# Minibinder mutations at the surface of a Tdi1 domain

The target is a Planctomycetia protein containing a C-terminal domain of the type VI secretion immunity protein Tdi1. The binder is an 89-residue helical miniprotein.

Target sequence: MSRPTWADQIIDDITPDQFEAWLAPWAGLVGGTVAPAFMSKFGVWFLRRPTGAVEMLDVFTGQLQPMADSYEGFVGEVNEQWWQEVYLLSELVLRLHEAGKVPGPGQCYAIAPHPALGGPNPANGDAVDPRFVMVVDVVVWQSICAQSLGLS

Starting binder: MLSPEKRKKLFMFSMRNPGVLRALAKAAGLSDEDIEEMIELAEEEYGDEEYKGITEEEAMELIKEMTPEDKDEFHAVLMLQLAALRNQR

In silico complex, binder last:
């Protein structure tokens, strides 16, 4: 079984207009100044602070958690196979590709239903049935996640 | 607004209880055509399952308590679920 590429697992090249629109549902959670590093194919955010610190906004749990104290340290970690499996769900991405589900520009995977509504959380080891993973617009998935968690 | 736990219970119960699903989806503004399709597909997927986190009476009361924001949220999540359920056909 081949591994997915970096590009298979992330969304980058996020324009300022996309960033504003996609992050908007999380305004009550994400304070201060942030810039995007990238987003996972499941819409999980990796955000840079002016200090160089990187934080993860986990859209399945609604938690903003520290990932690295510096951007240099973060870049080192994201290249590790274990990091990608844990935070980008490499094996699930591969299974979704095998099921013919590949997000295009501005799209991501959405899990129906969201864990806050009783659906699986793959980061917790819950099994995910590819039939219940949809390719949707990022803006739609961000809104659903924040609303399901009671955060928007 | 419904608490996250109440929204979860209502969603889970509705998928396993056609009368409640119809009421929830109607309150959320889904079309009659989409509602009937969702009921048929949910029965196919969840018809042998039971969710005991709340009763039918409690679920119907939660539907009455929904704010406009709750209704908009359920519209989005029900349409996503319907799209996913369609994939099994």
């Amino acid at each position: 079984m081949s591994r997915p590429t970096w590009a298979d697992q992330i969304i980058d090249d996020i324009t300022p207009d996309q960033f504003e629109a996609w992050l908007a549902p999380w305004a009550g959670l994400v304070g201060g100044t942030v810039a995007p590093a990238f987003m996972s194919k499941f819409g999980v955010w990796f955000l840079r602070r002016p200090t160089g610190a990187v934080e993860m906004l986990d859209v399945f749990t609604g938690q903003l958690q520290p990932m690295a104290d510096s951007y240099e340290g973060f870049v080192g970690e994201v290249n590790e196979q274990w990091w990608q499996e844990v935070y980008l769900l490499s094996e699930l991405v591969l299974r979704l590709h095998e099921a013919g589900k590949v997000p295009g520009p501005g799209q991501c995977y959405a899990i129906a239903p969201h864990p806050a509504l009783g659906g699986p959380n793959p980061a917790n080891g819950d099994a995910v049935d590819p039939r219940f993973v949809m390719v949707v617009d990022v803006v739609v998935w961000q809104s659903i996640c924040a609303q399901s968690l009671g955060l928007s | 607004m419904l608490s996250p736990e109440k929204r979860k219970k209502l969603f889970m119960f509705s998928m396993r209880n056609p009368g409640v699903l119809r009421a929830l989806a109607k309150a959320a503004g889904l079309s009659d055509e989409d509602i009937e399709e969702m009921i048929e597909l949910a029965e196919e997927e969840y018809g042998d399952e039971e969710y005991k986190g709340i009763t039918e009476e409690e679920a119907m009361e939660l539907i009455k308590e929904m704010t406009p924001e709750d209704k908009d949220e359920f519209h989005a999540v029900l349409m996503l679920q319907l799209a996913a359920l369609r994939n099994q056909r």

The target's site combines strand residues (Ala110, Ala112, Phe132, Met134), a helix (Trp141, Ile144, Gln147, Ser148) and loops carrying Pro113, Leu117 and Arg131. The binder meets it mainly with helices 1 and 5.

All structures and outcomes here come from a prediction model, and real binding may differ. Each step is compared with the parent, the leading design at that point.

## Step 1: Asn87 to Leu

Binder Asn87, near the end of helix 5, lies against target Met134. Leucine is predicted to destabilize the complex severely. The model cannot place this variant reliably, so its contacts offer no explanation, though the position may need a polar group.

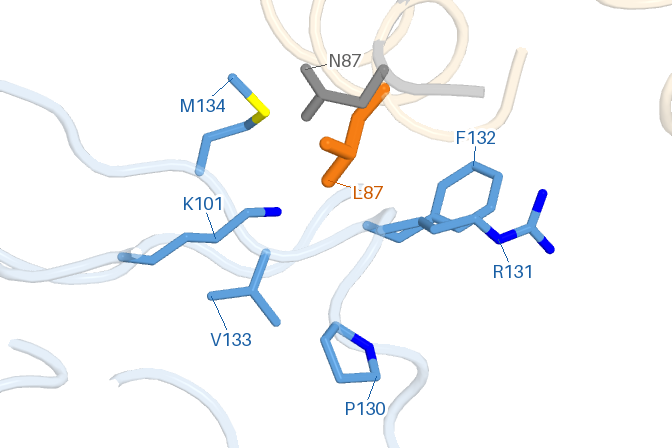
Asn87 to Leu, overlaid on the parent's pose near target Arg131 and Met134, with the old side chain gray, the new one orange and target residues blue. The close-ups each come from a single predicted structure, whose polar contacts are dashed; some don't hold up in repeat predictions, and the text doesn't count them.

## Step 2: Ala84 to Met

Ala84, on helix 5, sits against target Phe132 and Met134. With methionine, predicted affinity is much lower. The longer side chain also reaches target Ala112 and Val133, but binder Leu80 loses Ala110 and Met134, and binder Gln81 loses Ala112. The bulk probably pushes its neighbors off the strands.

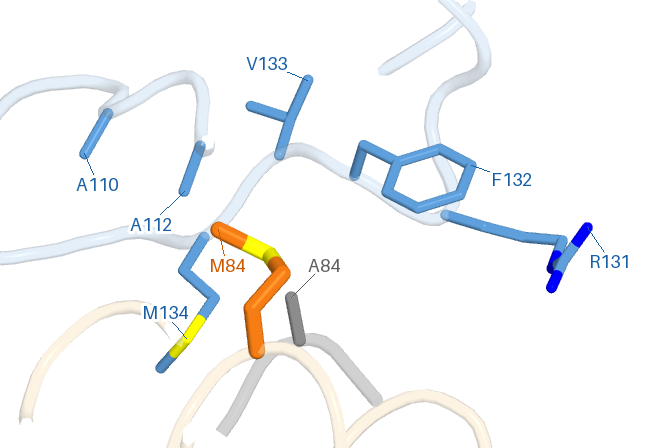
Ala84 to Met, with target Ala112, Phe132, Val133 and Met134.

## Step 3: Glu69 to Gln

Glu69, earlier in helix 5, has no lasting contact with the target. Glutamine is favored by the calculation and enters the parent. It forms a hydrogen bond with the backbone of Ser152, the target's last residue. A neutral amide can donate such a bond, as a carboxylate cannot, which may explain the gain.

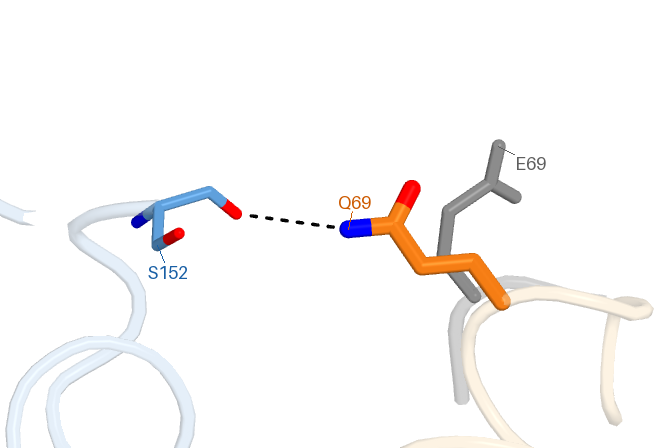
Glu69 to Gln, beside target Ser152.

## Step 4: Gln69 to Met

This mutation replaces the amide bonded to target Ser152 with a nonpolar chain of similar length. The variant is expected to be a far weaker binder. Its placement is too uncertain to interpret, but the comparison suggests that polar chemistry matters more here than reach.

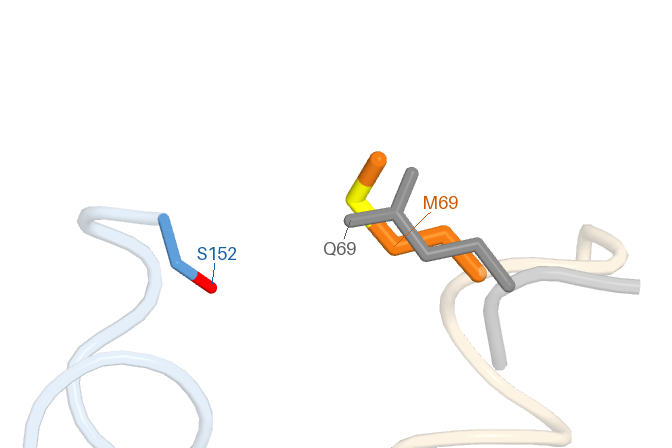
Gln69 to Met, with target Ser152.

## Step 5: Gln88 to Ala

Gln88, at the tip of helix 5, rests against target Arg131 and Phe132. Alanine is predicted to stabilize the complex and is carried forward. It keeps both contacts and hydrogen-bonds to Arg131 through its own backbone, although binder Ala83 loses Met134. A smaller side chain probably lets the helix end approach more closely.

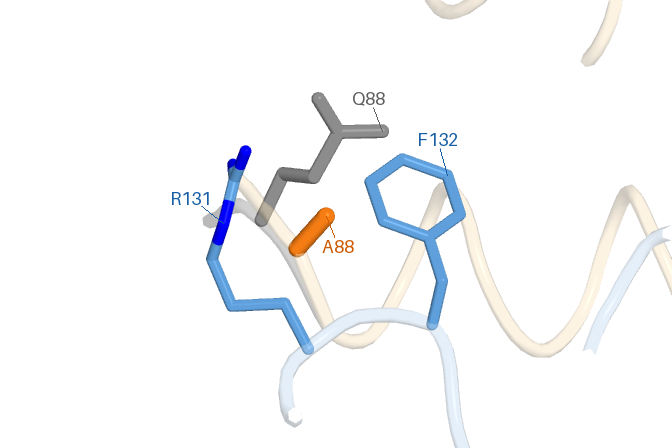
Gln88 to Ala, with target Arg131 and Phe132.

## Step 6: Ala88 to Leu

Ala88 touches target Arg131 and Phe132 and makes the backbone hydrogen bond. Leucine is disfavored by the calculation. It still touches both residues, but the bond disappears, as do binder Glu45's salt bridge to Arg131 and some helix 1 contacts with target Leu117 and Gly118. Its size likely holds the backbone away.

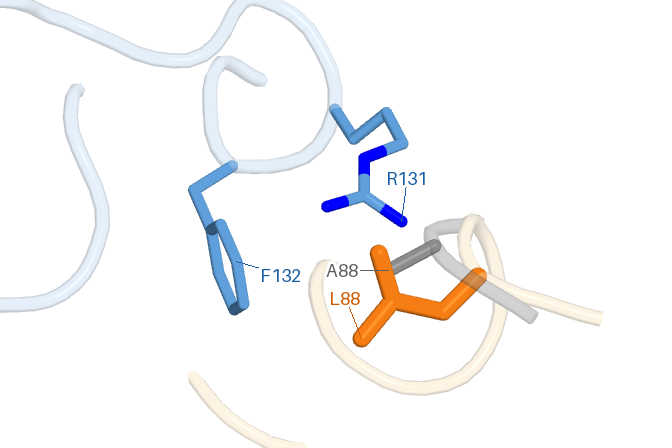
Ala88 to Leu, with target Arg131 and Phe132.

## Step 7: Ala88 to Lys

The same alanine, next to target Arg131 and Phe132, now becomes long and positively charged. The mutation is predicted to be very damaging. Lys88 finds no persistent partner, and the Glu45 and helix 1 contacts lost with leucine go again. Repulsion from Arg131 plausibly adds to the cost of size.

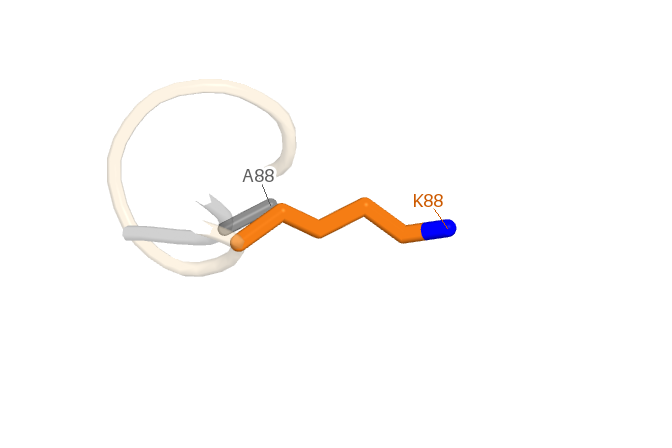
Ala88 to Lys, with the parent binder superposed on the variant's pose.

## Step 8: Glu73 to Tyr

Glu73, on helix 5, touches target Gln147. Tyrosine is predicted to be advantageous and joins the parent. It lies across Gln147 and Ser148 and hydrogen-bonds to the latter. A broad ring with a hydroxyl seems to suit this uncharged polar patch, enough to outweigh losing the Glu45 salt bridge and helix 1's contacts with target Gly118.

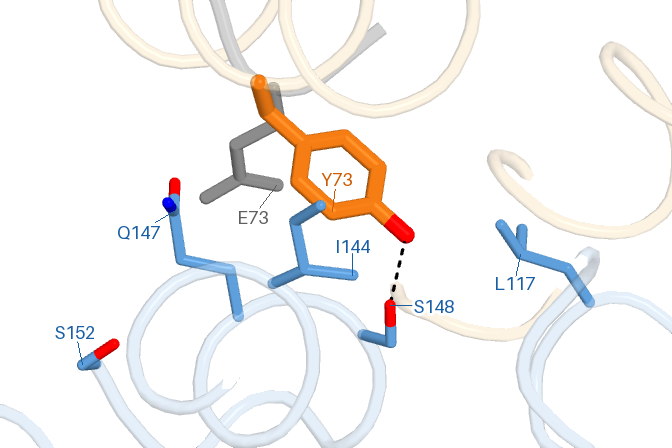
Glu73 to Tyr, with target Ile144, Gln147 and Ser148.

## Step 9: Asn87 to Asp

In the current parent, Asn87 touches target Met134 and hydrogen-bonds to the backbone of Arg131. Aspartate leaves predicted affinity about unchanged, and asparagine stays. Asp87 keeps Met134 and trades the hydrogen bond for a salt bridge with target Lys101. The two polar interactions appear to be of similar worth.

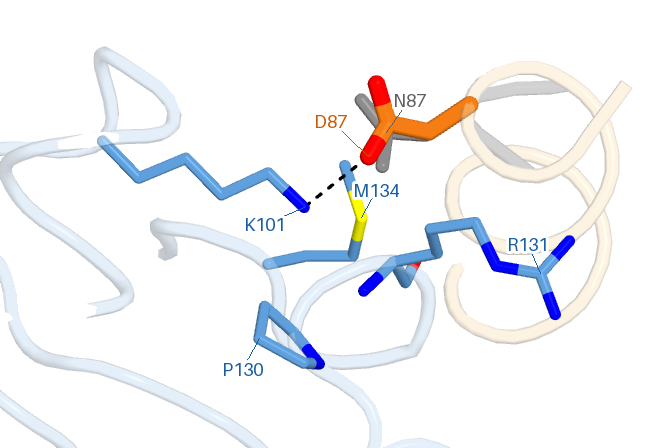
Asn87 to Asp, with target Lys101, Arg131 and Met134.

## Step 10: Ala76 to Ile

Ala76, on helix 5, faces target Ile144. Isoleucine is predicted to be tolerated, without a gain, and is not kept. It touches the same residue. Binder Leu80 loses Trp141, while the Glu45 salt bridge and binder Met12's contact with Gly118 return. The extra bulk seems only to redistribute contacts.

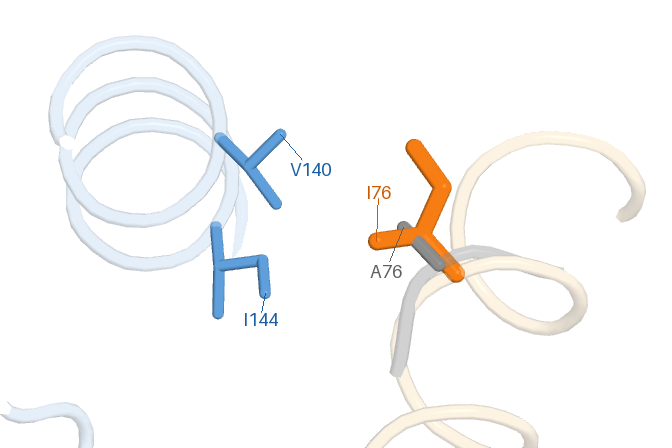
Ala76 to Ile, with target Val140 and Ile144.

## Step 11: Ala83 to Pro

Ala83, also on helix 5, contacts target Met134 in this parent. The calculation is indifferent to proline, so alanine remains. Pro83 keeps Met134 and binder Leu80 gains Ile144, but Asn87 loses its hydrogen bond. Proline usually strains a helix, and the contacts do not explain why it costs so little here.

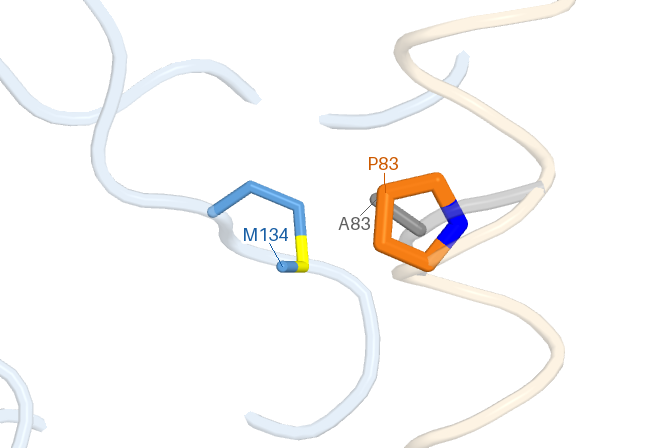
Ala83 to Pro, beside target Met134.

## Step 12: Tyr46 to Ile

Tyr46, on helix 3, only grazes target Phe132. The isoleucine variant is expected to bind about as well as the parent, which stands. Ile46 makes no regular target contact, while neighboring Glu45 regains its salt bridge to Arg131. The ring probably contributes little to the interface.

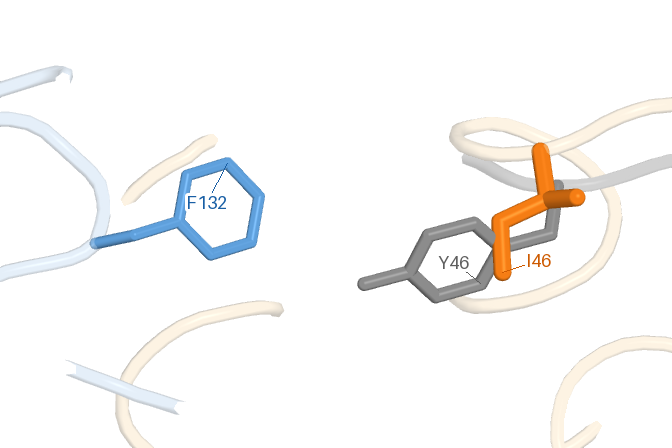
Tyr46 to Ile, near target Phe132.

## Step 13: Val77 to Phe

Val77, in the middle of helix 5, meets target Leu117. With phenylalanine, predicted affinity is lower. The ring keeps Leu117 and adds Pro113, and binder Leu80 and Gln81 gain Ile144 and Pro113 respectively, while binder Lys8 loses Ala116. These contacts do not account for the decline, though a rigid ring may crowd the loop.

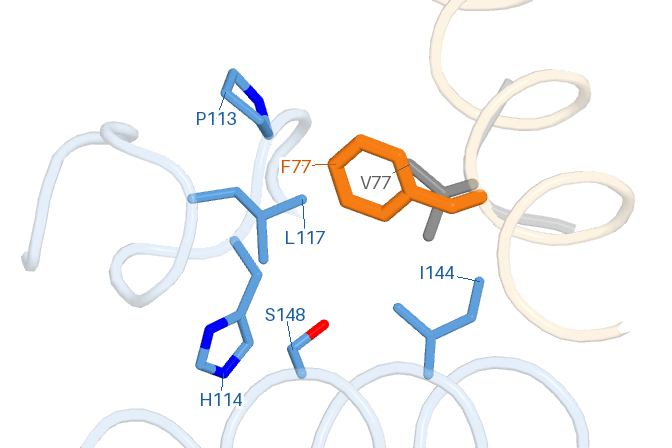
Val77 to Phe, with target Pro113, Leu117 and Ile144.

## Step 14: Ala84 to Leu

Ala84 still lies against target Phe132 and Met134. Leucine is predicted to destabilize the complex. It reaches Ala112 but gives up Met134. Although the Glu45 salt bridge returns, binder Gln81 loses Ala112, Leu85 loses Phe132, and Asn87 loses its hydrogen bond. As with methionine, the likely cause is too little room between helix and strands.

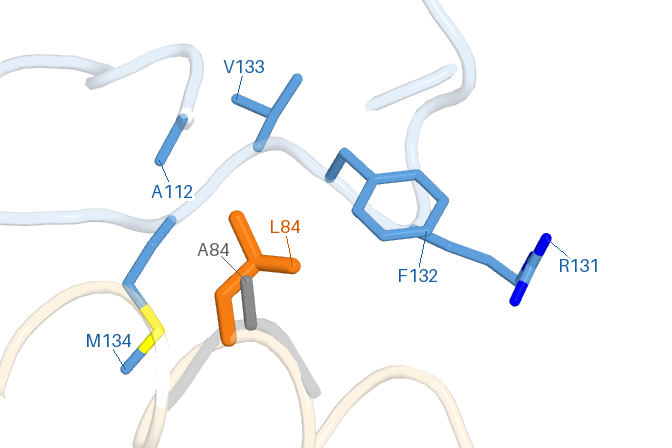
Ala84 to Leu, with target Ala112, Phe132 and Met134.

## Step 15: Val77 to Leu

Val77, in contact with target Leu117, now becomes a slightly larger aliphatic residue. The mutation is predicted to be neutral and is not adopted. Leu77 keeps Leu117, binder Leu80 gains Ile144, and Lys8 loses Ala116. Those last two shifts also occur with phenylalanine, which suggests that the ring itself causes that variant's penalty.

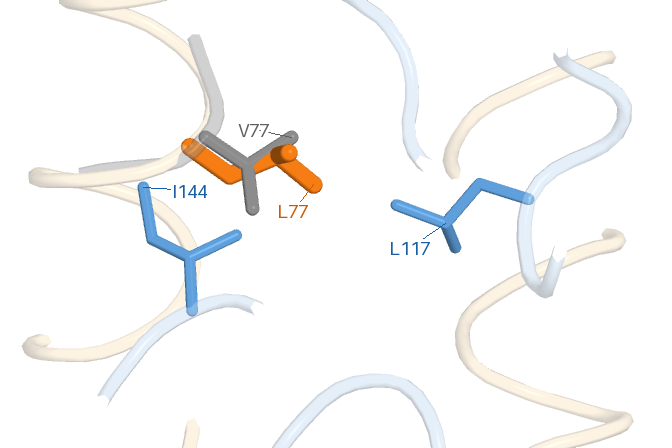
Val77 to Leu, with target Leu117 and Ile144.

## The resulting design

The best design comes from step 8 and combines Glu69 to Gln, Glu73 to Tyr and Gln88 to Ala. It is expected to be a much stronger binder than the starting design, and its interface is modelled with confidence.

Final binder: MLSPEKRKKLFMFSMRNPGVLRALAKAAGLSDEDIEEMIELAEEEYGDEEYKGITEEEAMELIKEMTPQDKDYFHAVLMLQLAALRNAR

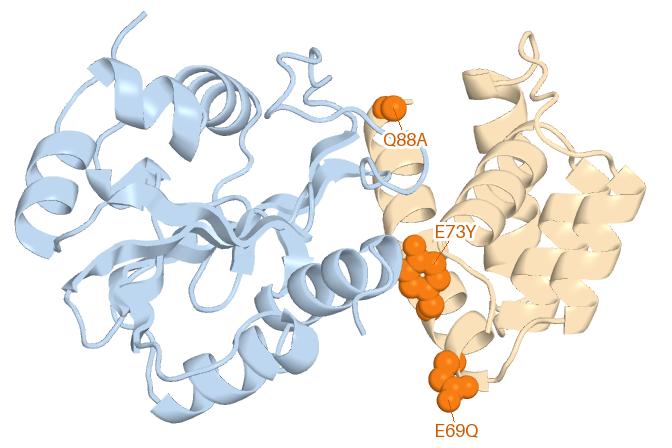
The final complex, with the target pale blue, the binder pale orange and the mutated side chains as orange spheres.

## What this target wants from a binder

The predictions favor a helix lying close against the target's nonpolar strands. Binder Leu80 spans target Ala110, Ala112, Met134 and Trp141, while binder Phe11, Met12 and Val77 surround target Leu117. Positions 11, 12 and 80 are untested, so their importance is inferred from contacts alone.

Alanine is favored at binder position 84, against Phe132 and Met134, and at 88, beside Arg131. Position 77 takes a moderate aliphatic residue, valine or leucine. Positions 46, 76 and 83 accept the substitutions tried, without benefit.

Around this core, the calculation prefers polar groups: tyrosine at 73 for target Gln147 and Ser148, asparagine or aspartate at 87, and glutamine at 69, although its bond to Ser152 does not persist in the final model.

The predictions argue against bulk at 84 or 88, lysine next to target Arg131, phenylalanine at 77, and nonpolar replacements at 69 or 87. A side chain that reaches more of the target can still lower predicted affinity, particularly when its neighbors lose their contacts.